A binder for the putative catalytic core domain of a MazG NTP pyrophosphohydrolase from Myxococcota faces a mixed chemical problem. The largely helical site intersperses leucine, isoleucine and methionine with charged residues, most of them acidic, so a partner has to cover nonpolar surface without stranding charges away from water.

Target sequence: MKASVIRKLAKEHTLEELEAGAESIAENETDTLGVEGDDLGEKLTHVMLAIRIVSRMNAGEDLKDAFRAEMSAVREILENE

Starting design, a minibinder of 78 residues in three helices: MRLFRLLEKVAKFFVRRFKENGLGELAEKLEELLERLMEEEEREEEDEEEIFNKFLTVMAAIAYAFRQMRSIRKKAKQ

In silico complex, binder last:
């Protein structure tokens, strides 16, 4: 999981584009967004986190704050489970 | 497209990949998580913030499973 990949996706795409991209990977095994990486599973994980970040930004959060909040939440879950 | 429908498709994608890669126990764990999310939808709990929190939980579980796979493979190759 690479923060730079997630941040790039959140900056370059609208929520609708990210959702369509995630659906294409999940249903058609096709990456329409050009996500970095070789593994479709890892690509999909990055797209889904970017969706969360962009949703926060659409609600008025700054990208930097939204990114930090999501990455902190993911890190806490990983360390406590 | 609603977030629940996308989450369902994503979860099914990973369940299939886990089964194909011999990770049946992880696939069962993810199926249980998906069933719980679908039960919450049936109860008409359509709060988008709760949906996003459940989505984050699913993504963290998937990331954890991949990290455990990498650790196991590294130990097995001595």

All structures and binding effects described here come from computation rather than experiment.

## Trial 1: F13M+F14Q+F52Y

In the binder's first helix, Phe13 covers target Ala26, Leu40, Gly41 and Leu44, and Phe14 shares the last two. Phe52, in the third helix, rests against target Arg52. With all three replaced, predicted affinity falls sharply, and no reliable binding pose emerges. Losing two rings from a nonpolar patch is a likely cause, though the substitutions cannot be judged separately.

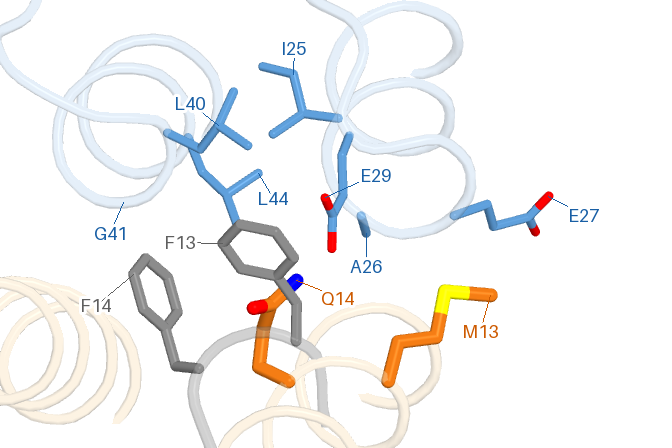
F13M+F14Q near target Ala26, Leu40, Gly41 and Leu44, with old side chains gray, new ones orange and target residues blue. These views use one predicted model apiece and draw its polar contacts as dashes; the discussion ignores those that don't recur across predictions.

## Trial 2: K9E+F14V+F52L

Binder Lys9 forms salt bridges with target Glu23 and Glu27, while Phe14 meets target Gly41 and Leu44, and Phe52 meets target Arg52. The combination brings a large fall in predicted affinity, and the binder cannot be placed with confidence. Charge repulsion at position 9 and smaller nonpolar side chains at the other two could all contribute.

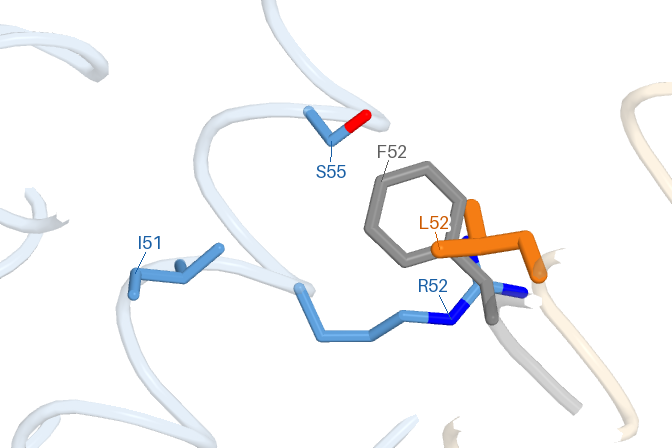
F52L laid onto the earlier pose, beside target Ile51, Arg52 and Ser55.

## Trial 3: D47T

Asp47 lies in a binder loop and makes no lasting contact with the target. Predicted affinity is about the same with threonine, which also finds no partner. The starting design stays in place.

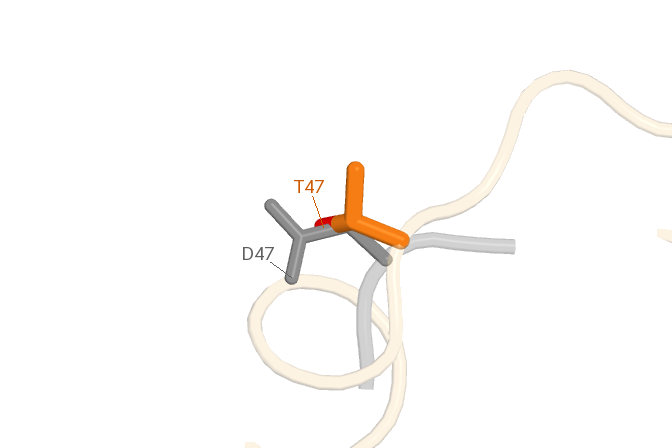
D47T, with no target residue close enough to draw.

## Trial 4: E39Q

This substitution removes a charge from the binder's second helix, where Glu39 has no steady target partner. Predicted affinity holds level. Glutamine likewise stays out of the interface, and new contacts elsewhere, including binder Leu56 with target Ala73, bring no evident benefit. The substitution is not kept.

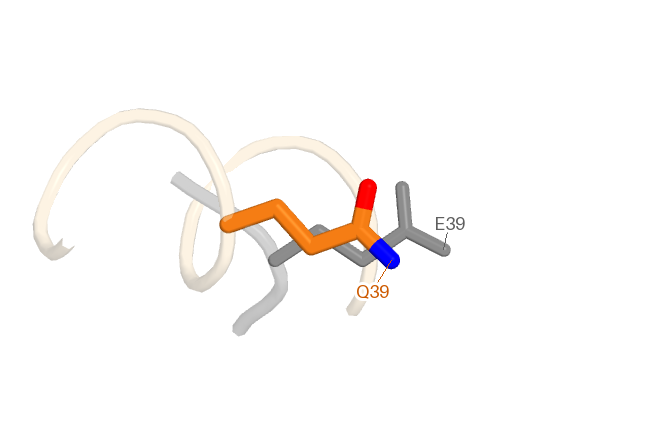
E39Q, with no target residue within drawing range.

## Trial 5: F14D

Aspartate replaces the binder ring that lies against target Gly41 and Leu44. Predicted affinity falls steeply, leaving no dependable pose. Here position 14 alone is responsible. Probably the short carboxylate both uncovers nonpolar surface and resists burial, since neither glycine nor leucine offers a countercharge.

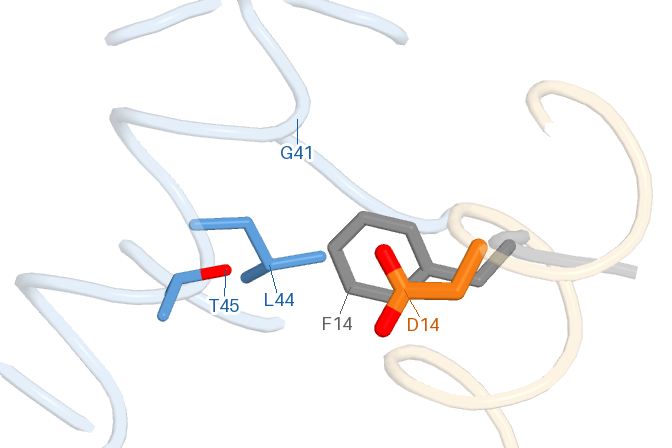
F14D laid onto the earlier pose, near target Gly41, Leu44 and Thr45.

## Trial 6: F66T

Phe66, in the binder's third helix, only grazes target Gly41. Threonine leaves predicted affinity essentially unchanged and is not adopted. It makes no steady contact, and among other small shifts, binder Ala63 takes over from Tyr64 against target Leu78. A ring at the margin of the interface appears dispensable.

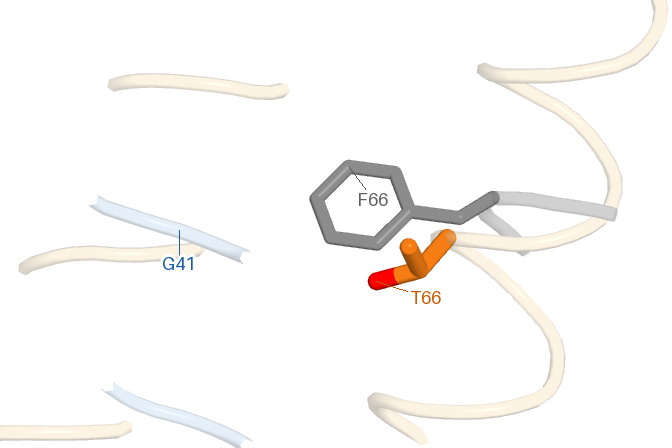
F66T beside target Gly41.

## Trial 7: V10L

Val10, in the binder's first helix, sits against target Leu44 and Met48. With leucine, predicted affinity rises, giving a new best design so far.

Leu10 touches target Ala22 and Leu44, and the pose shifts. Binder Phe13 gains target Ile25, Phe14 exchanges target Gly41 for Met48, and Leu56 gains target Ile51, while Leu6 and Phe52 lose some contact. The extra carbon may help by reseating the binder on the nonpolar surface.

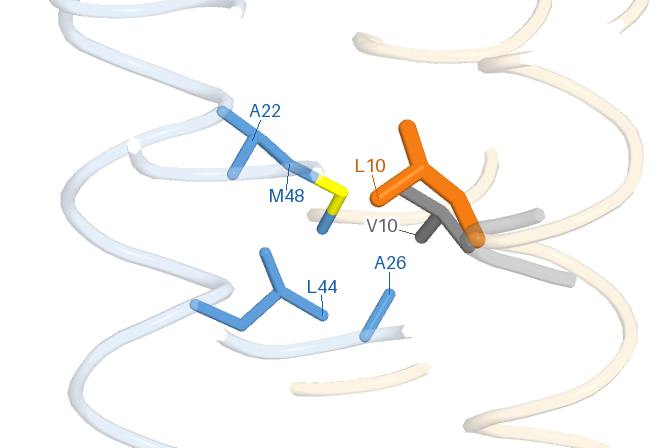
V10L among target Ala22, Ala26, Leu44 and Met48.

## Trial 8: K9N+T57M+Y64I

Binder Lys9 pairs with target Glu23 and Glu27. In the third helix, Thr57 hydrogen-bonds to target Arg52 and Glu70 and touches Ala73 and Ile77, while Tyr64 lies against target Met1 and Leu78. Predicted affinity falls when all three change.

Asn9 only brushes the glutamates, Met57 retains packing but no hydrogen bonds, and Ile64 keeps the tyrosine's partners. The lost polar interactions at positions 9 and 57 are the likeliest explanation.

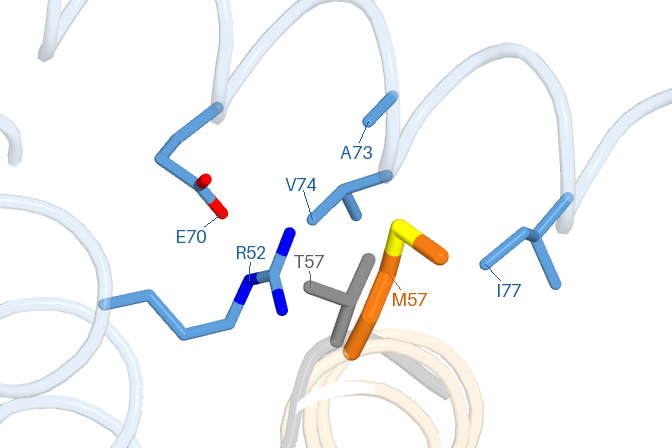
T57M near target Arg52, Glu70, Ala73 and Ile77.

## Trial 9: N53Q

Asn53, in the binder's third helix, leans on target Arg52 and hydrogen-bonds to it. Lengthening the amide makes little difference to predicted affinity, so asparagine stays. Gln53 adds a hydrogen bond to target Ser55, which may do little more than replace a bond to water.

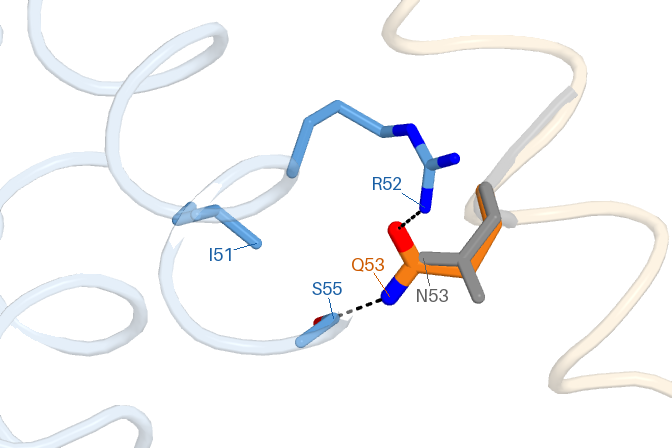
N53Q beside target Ile51, Arg52 and Ser55.

## Trial 10: L10I+I62L+I72L

Each substitution exchanges a side chain for its isomer. Binder Leu10 touches target Ala22 and Leu44, whereas Ile62 and Ile72, in the third helix, have no steady target contact. Predicted affinity rises, and all three substitutions are carried forward.

Ile10 only skims target Ala22, Ala26, Leu44 and Met48, and neither new leucine engages the target, so the contacts do not explain the gain. Leucine's greater preference for helices at positions 62 and 72 is one possibility.

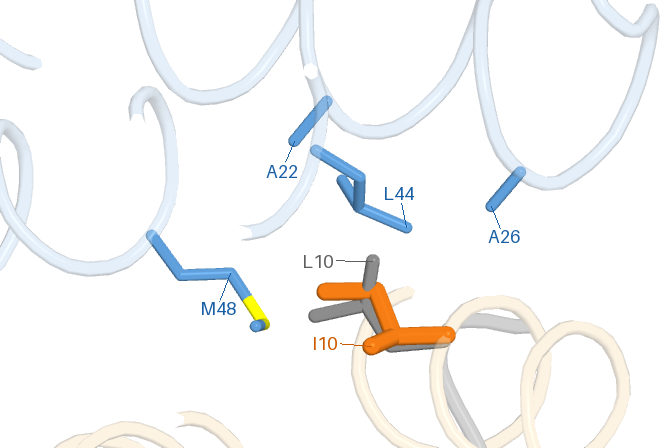
L10I among target Ala22, Ala26, Leu44 and Met48.

## Trial 11: L6Y

Leu6, in the binder's first helix, lies along target Glu19, Ala22 and Glu23. Tyrosine causes a large fall in predicted affinity.

It touches the same residues, and some contacts are gained elsewhere, but binder Thr57 loses target Glu70 and binder Val58 loses target Ile77. The bulkier ring may disturb how the third helix sits, although its own contacts reveal no clear fault.

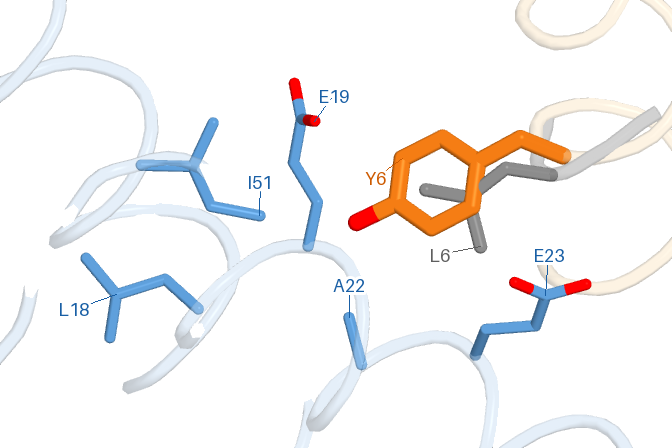
L6Y near target Glu19, Ala22 and Glu23.

## Trial 12: F13L+K29R+R67D

Binder Phe13 spans target Ile25, Ala26, Leu40, Gly41 and Leu44. Lys29, in the second helix, just reaches target Glu81, and Arg67, in the third, forms salt bridges with target Asp38, Asp39 and Glu42. Predicted affinity falls far below that of the best design so far.

Leu13 no longer reaches Leu40 or Gly41, and Asp67 brings a negative charge to the acidic cluster. Either or both could outweigh the new salt bridge between binder Arg29 and target Glu81.

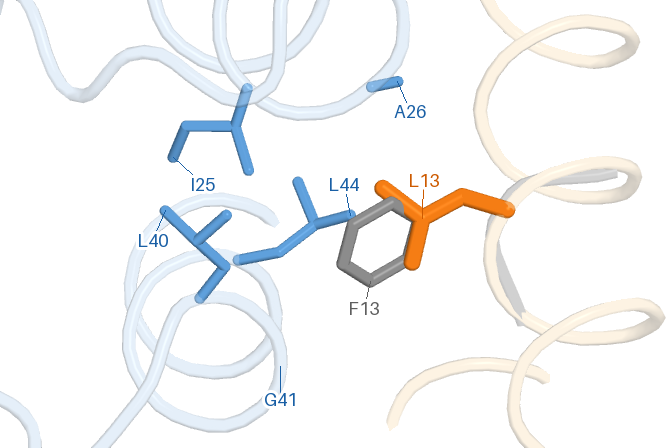
F13L against target Ile25, Ala26, Leu40, Gly41 and Leu44.

## Trial 13: Y64F+R67N+R70K

Binder Tyr64 contacts target Met1 and Leu78, Arg67 pairs with the acidic cluster, and Arg70 pairs with target Asp39. Predicted affinity scarcely moves, and the set is left behind.

Phe64 adds contacts with target Leu49 and Val74, while the salt bridges at both other positions disappear. Those bridges may be worth little, or their loss may be offset by the added packing and a new bridge from binder Arg17 to target Asp39.

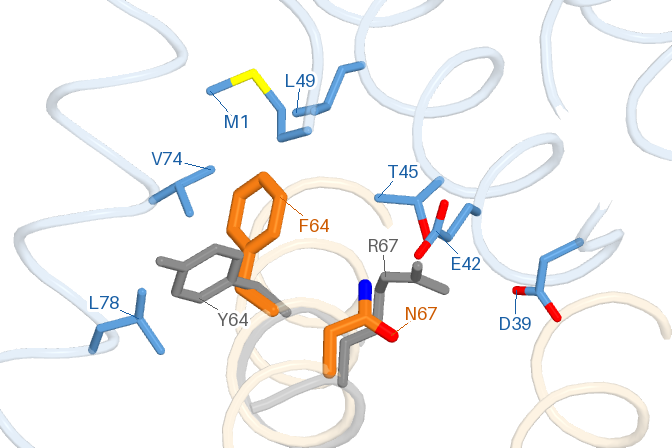
Y64F+R67N near target Met1, Asp39, Glu42, Leu49, Val74 and Leu78.

## Trial 14: Y64I

Binder Tyr64, against target Met1 and Leu78, now changes alone. The result is a rise in predicted affinity, and Ile64 joins the best design so far. Its partners are unchanged, but a compact side chain without a hydroxyl may fit them more easily. This also suggests that the fall in trial 8 comes from K9N, T57M or both.

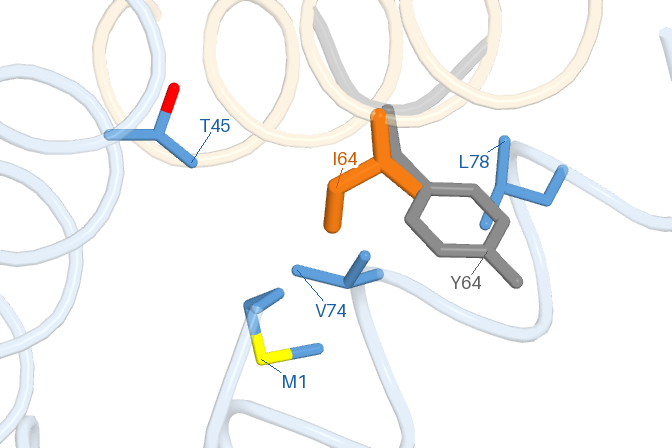
Y64I near target Met1, Thr45, Val74 and Leu78.

## Trial 15: A65I

The next binder residue, Ala65, makes only glancing contact with target Leu78. Predicted affinity stays about level with isoleucine, which is not retained. Ile65 settles against target Leu78 and Glu81, but binder Ala63 loses target Thr45, perhaps cancelling the benefit.

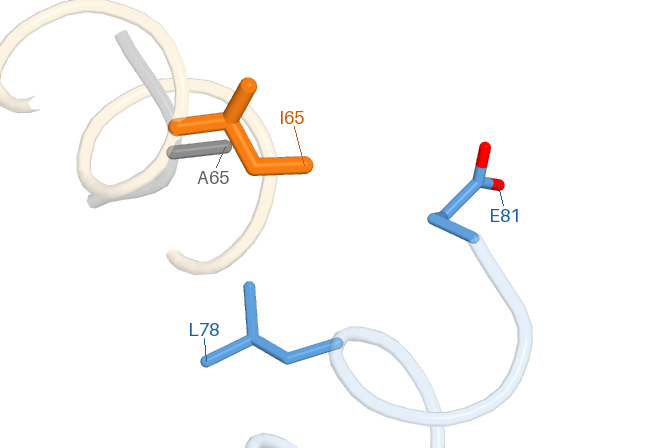
A65I beside target Leu78 and Glu81.

## Trial 16: E50Q+N53Q+K74E

All three positions lie in the binder's third helix. Glu50 and Lys74 lack steady target contacts, while Asn53 has hydrogen bonds to target Arg52, including through backbone. Predicted affinity rises, and the set is kept.

Gln53 retains a side-chain hydrogen bond to Arg52, the other two remain unengaged, and binder Glu49 comes close to the like-charged target Glu19. These contacts do not account for the gain. Because N53Q alone is neutral in an earlier background, altered charge along the helix may contribute.

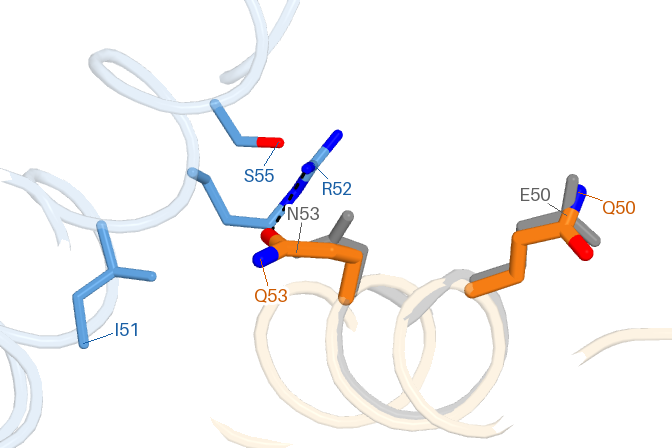
E50Q+N53Q near target Ile51, Arg52 and Ser55.

## Trial 17: Q53W

Tryptophan replaces the binder amide that rests on and hydrogen-bonds to target Arg52. Predicted affinity falls, so glutamine stays. Trp53 lies against target Arg52 and Ser55 without a hydrogen bond, and binder Thr57 loses its own bond to Arg52. That arginine seems better served by polar partners than by a large ring.

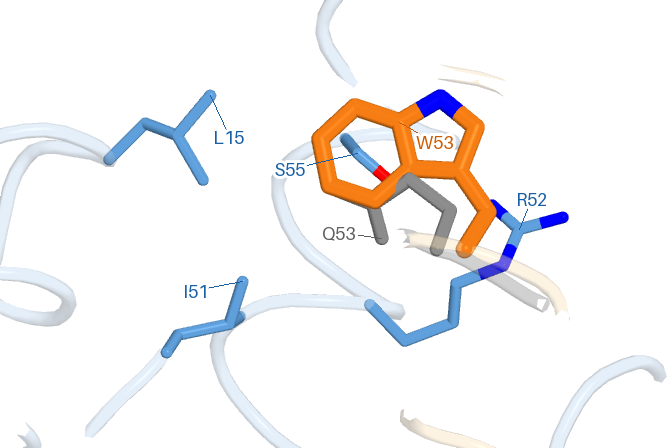
Q53W near target Leu15, Ile51, Arg52 and Ser55.

## The design and its site

The best design overall comes from trial 16, with predicted affinity far above the start and a confidently modelled interface. It carries V10I+E50Q+N53Q+I62L+Y64I+I72L+K74E.

Final sequence: MRLFRLLEKIAKFFVRRFKENGLGELAEKLEELLERLMEEEEREEEDEEQIFQKFLTVMAALAIAFRQMRSLREKAKQ

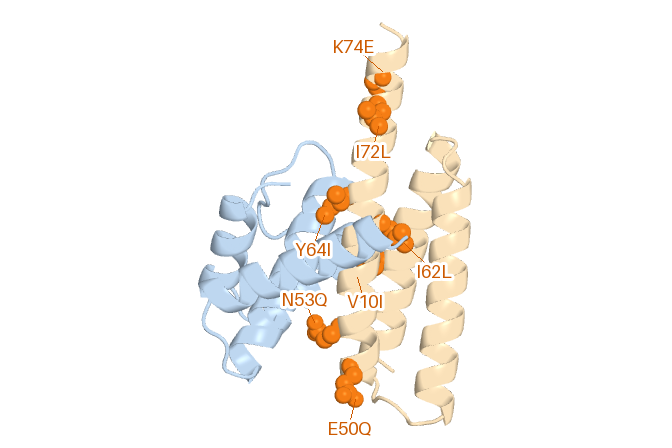
The final complex, with the target pale blue, the binder pale orange and side chains that differ from the start as orange spheres.

The predictions favor a nonpolar center, with binder Phe13 and Phe14 covering the patch around target Leu44, and Leu56 and Met59 meeting target Met48. Position 10 does better with leucine than valine, and accepts isoleucine as part of a combined gain. At position 64, isoleucine suits target Met1 and Leu78 better than tyrosine does.

Around this center, the favored design has complementary polar groups: Lys9 for target Glu23 and Glu27, an amide at 53 for target Arg52, and Thr57 for target Arg52 and Glu70. The evidence for Lys9, Phe13 and Thr57 comes from combined substitutions. Binder Arg67 and Arg70 face the acids around target Asp39, though their salt bridges appear replaceable.

The predictions argue against aspartate at 14, tyrosine at 6 and tryptophan at 53, and less directly against acids at 9 and 67. Added contacts alone are a poor guide, and positions outside the interface may also matter.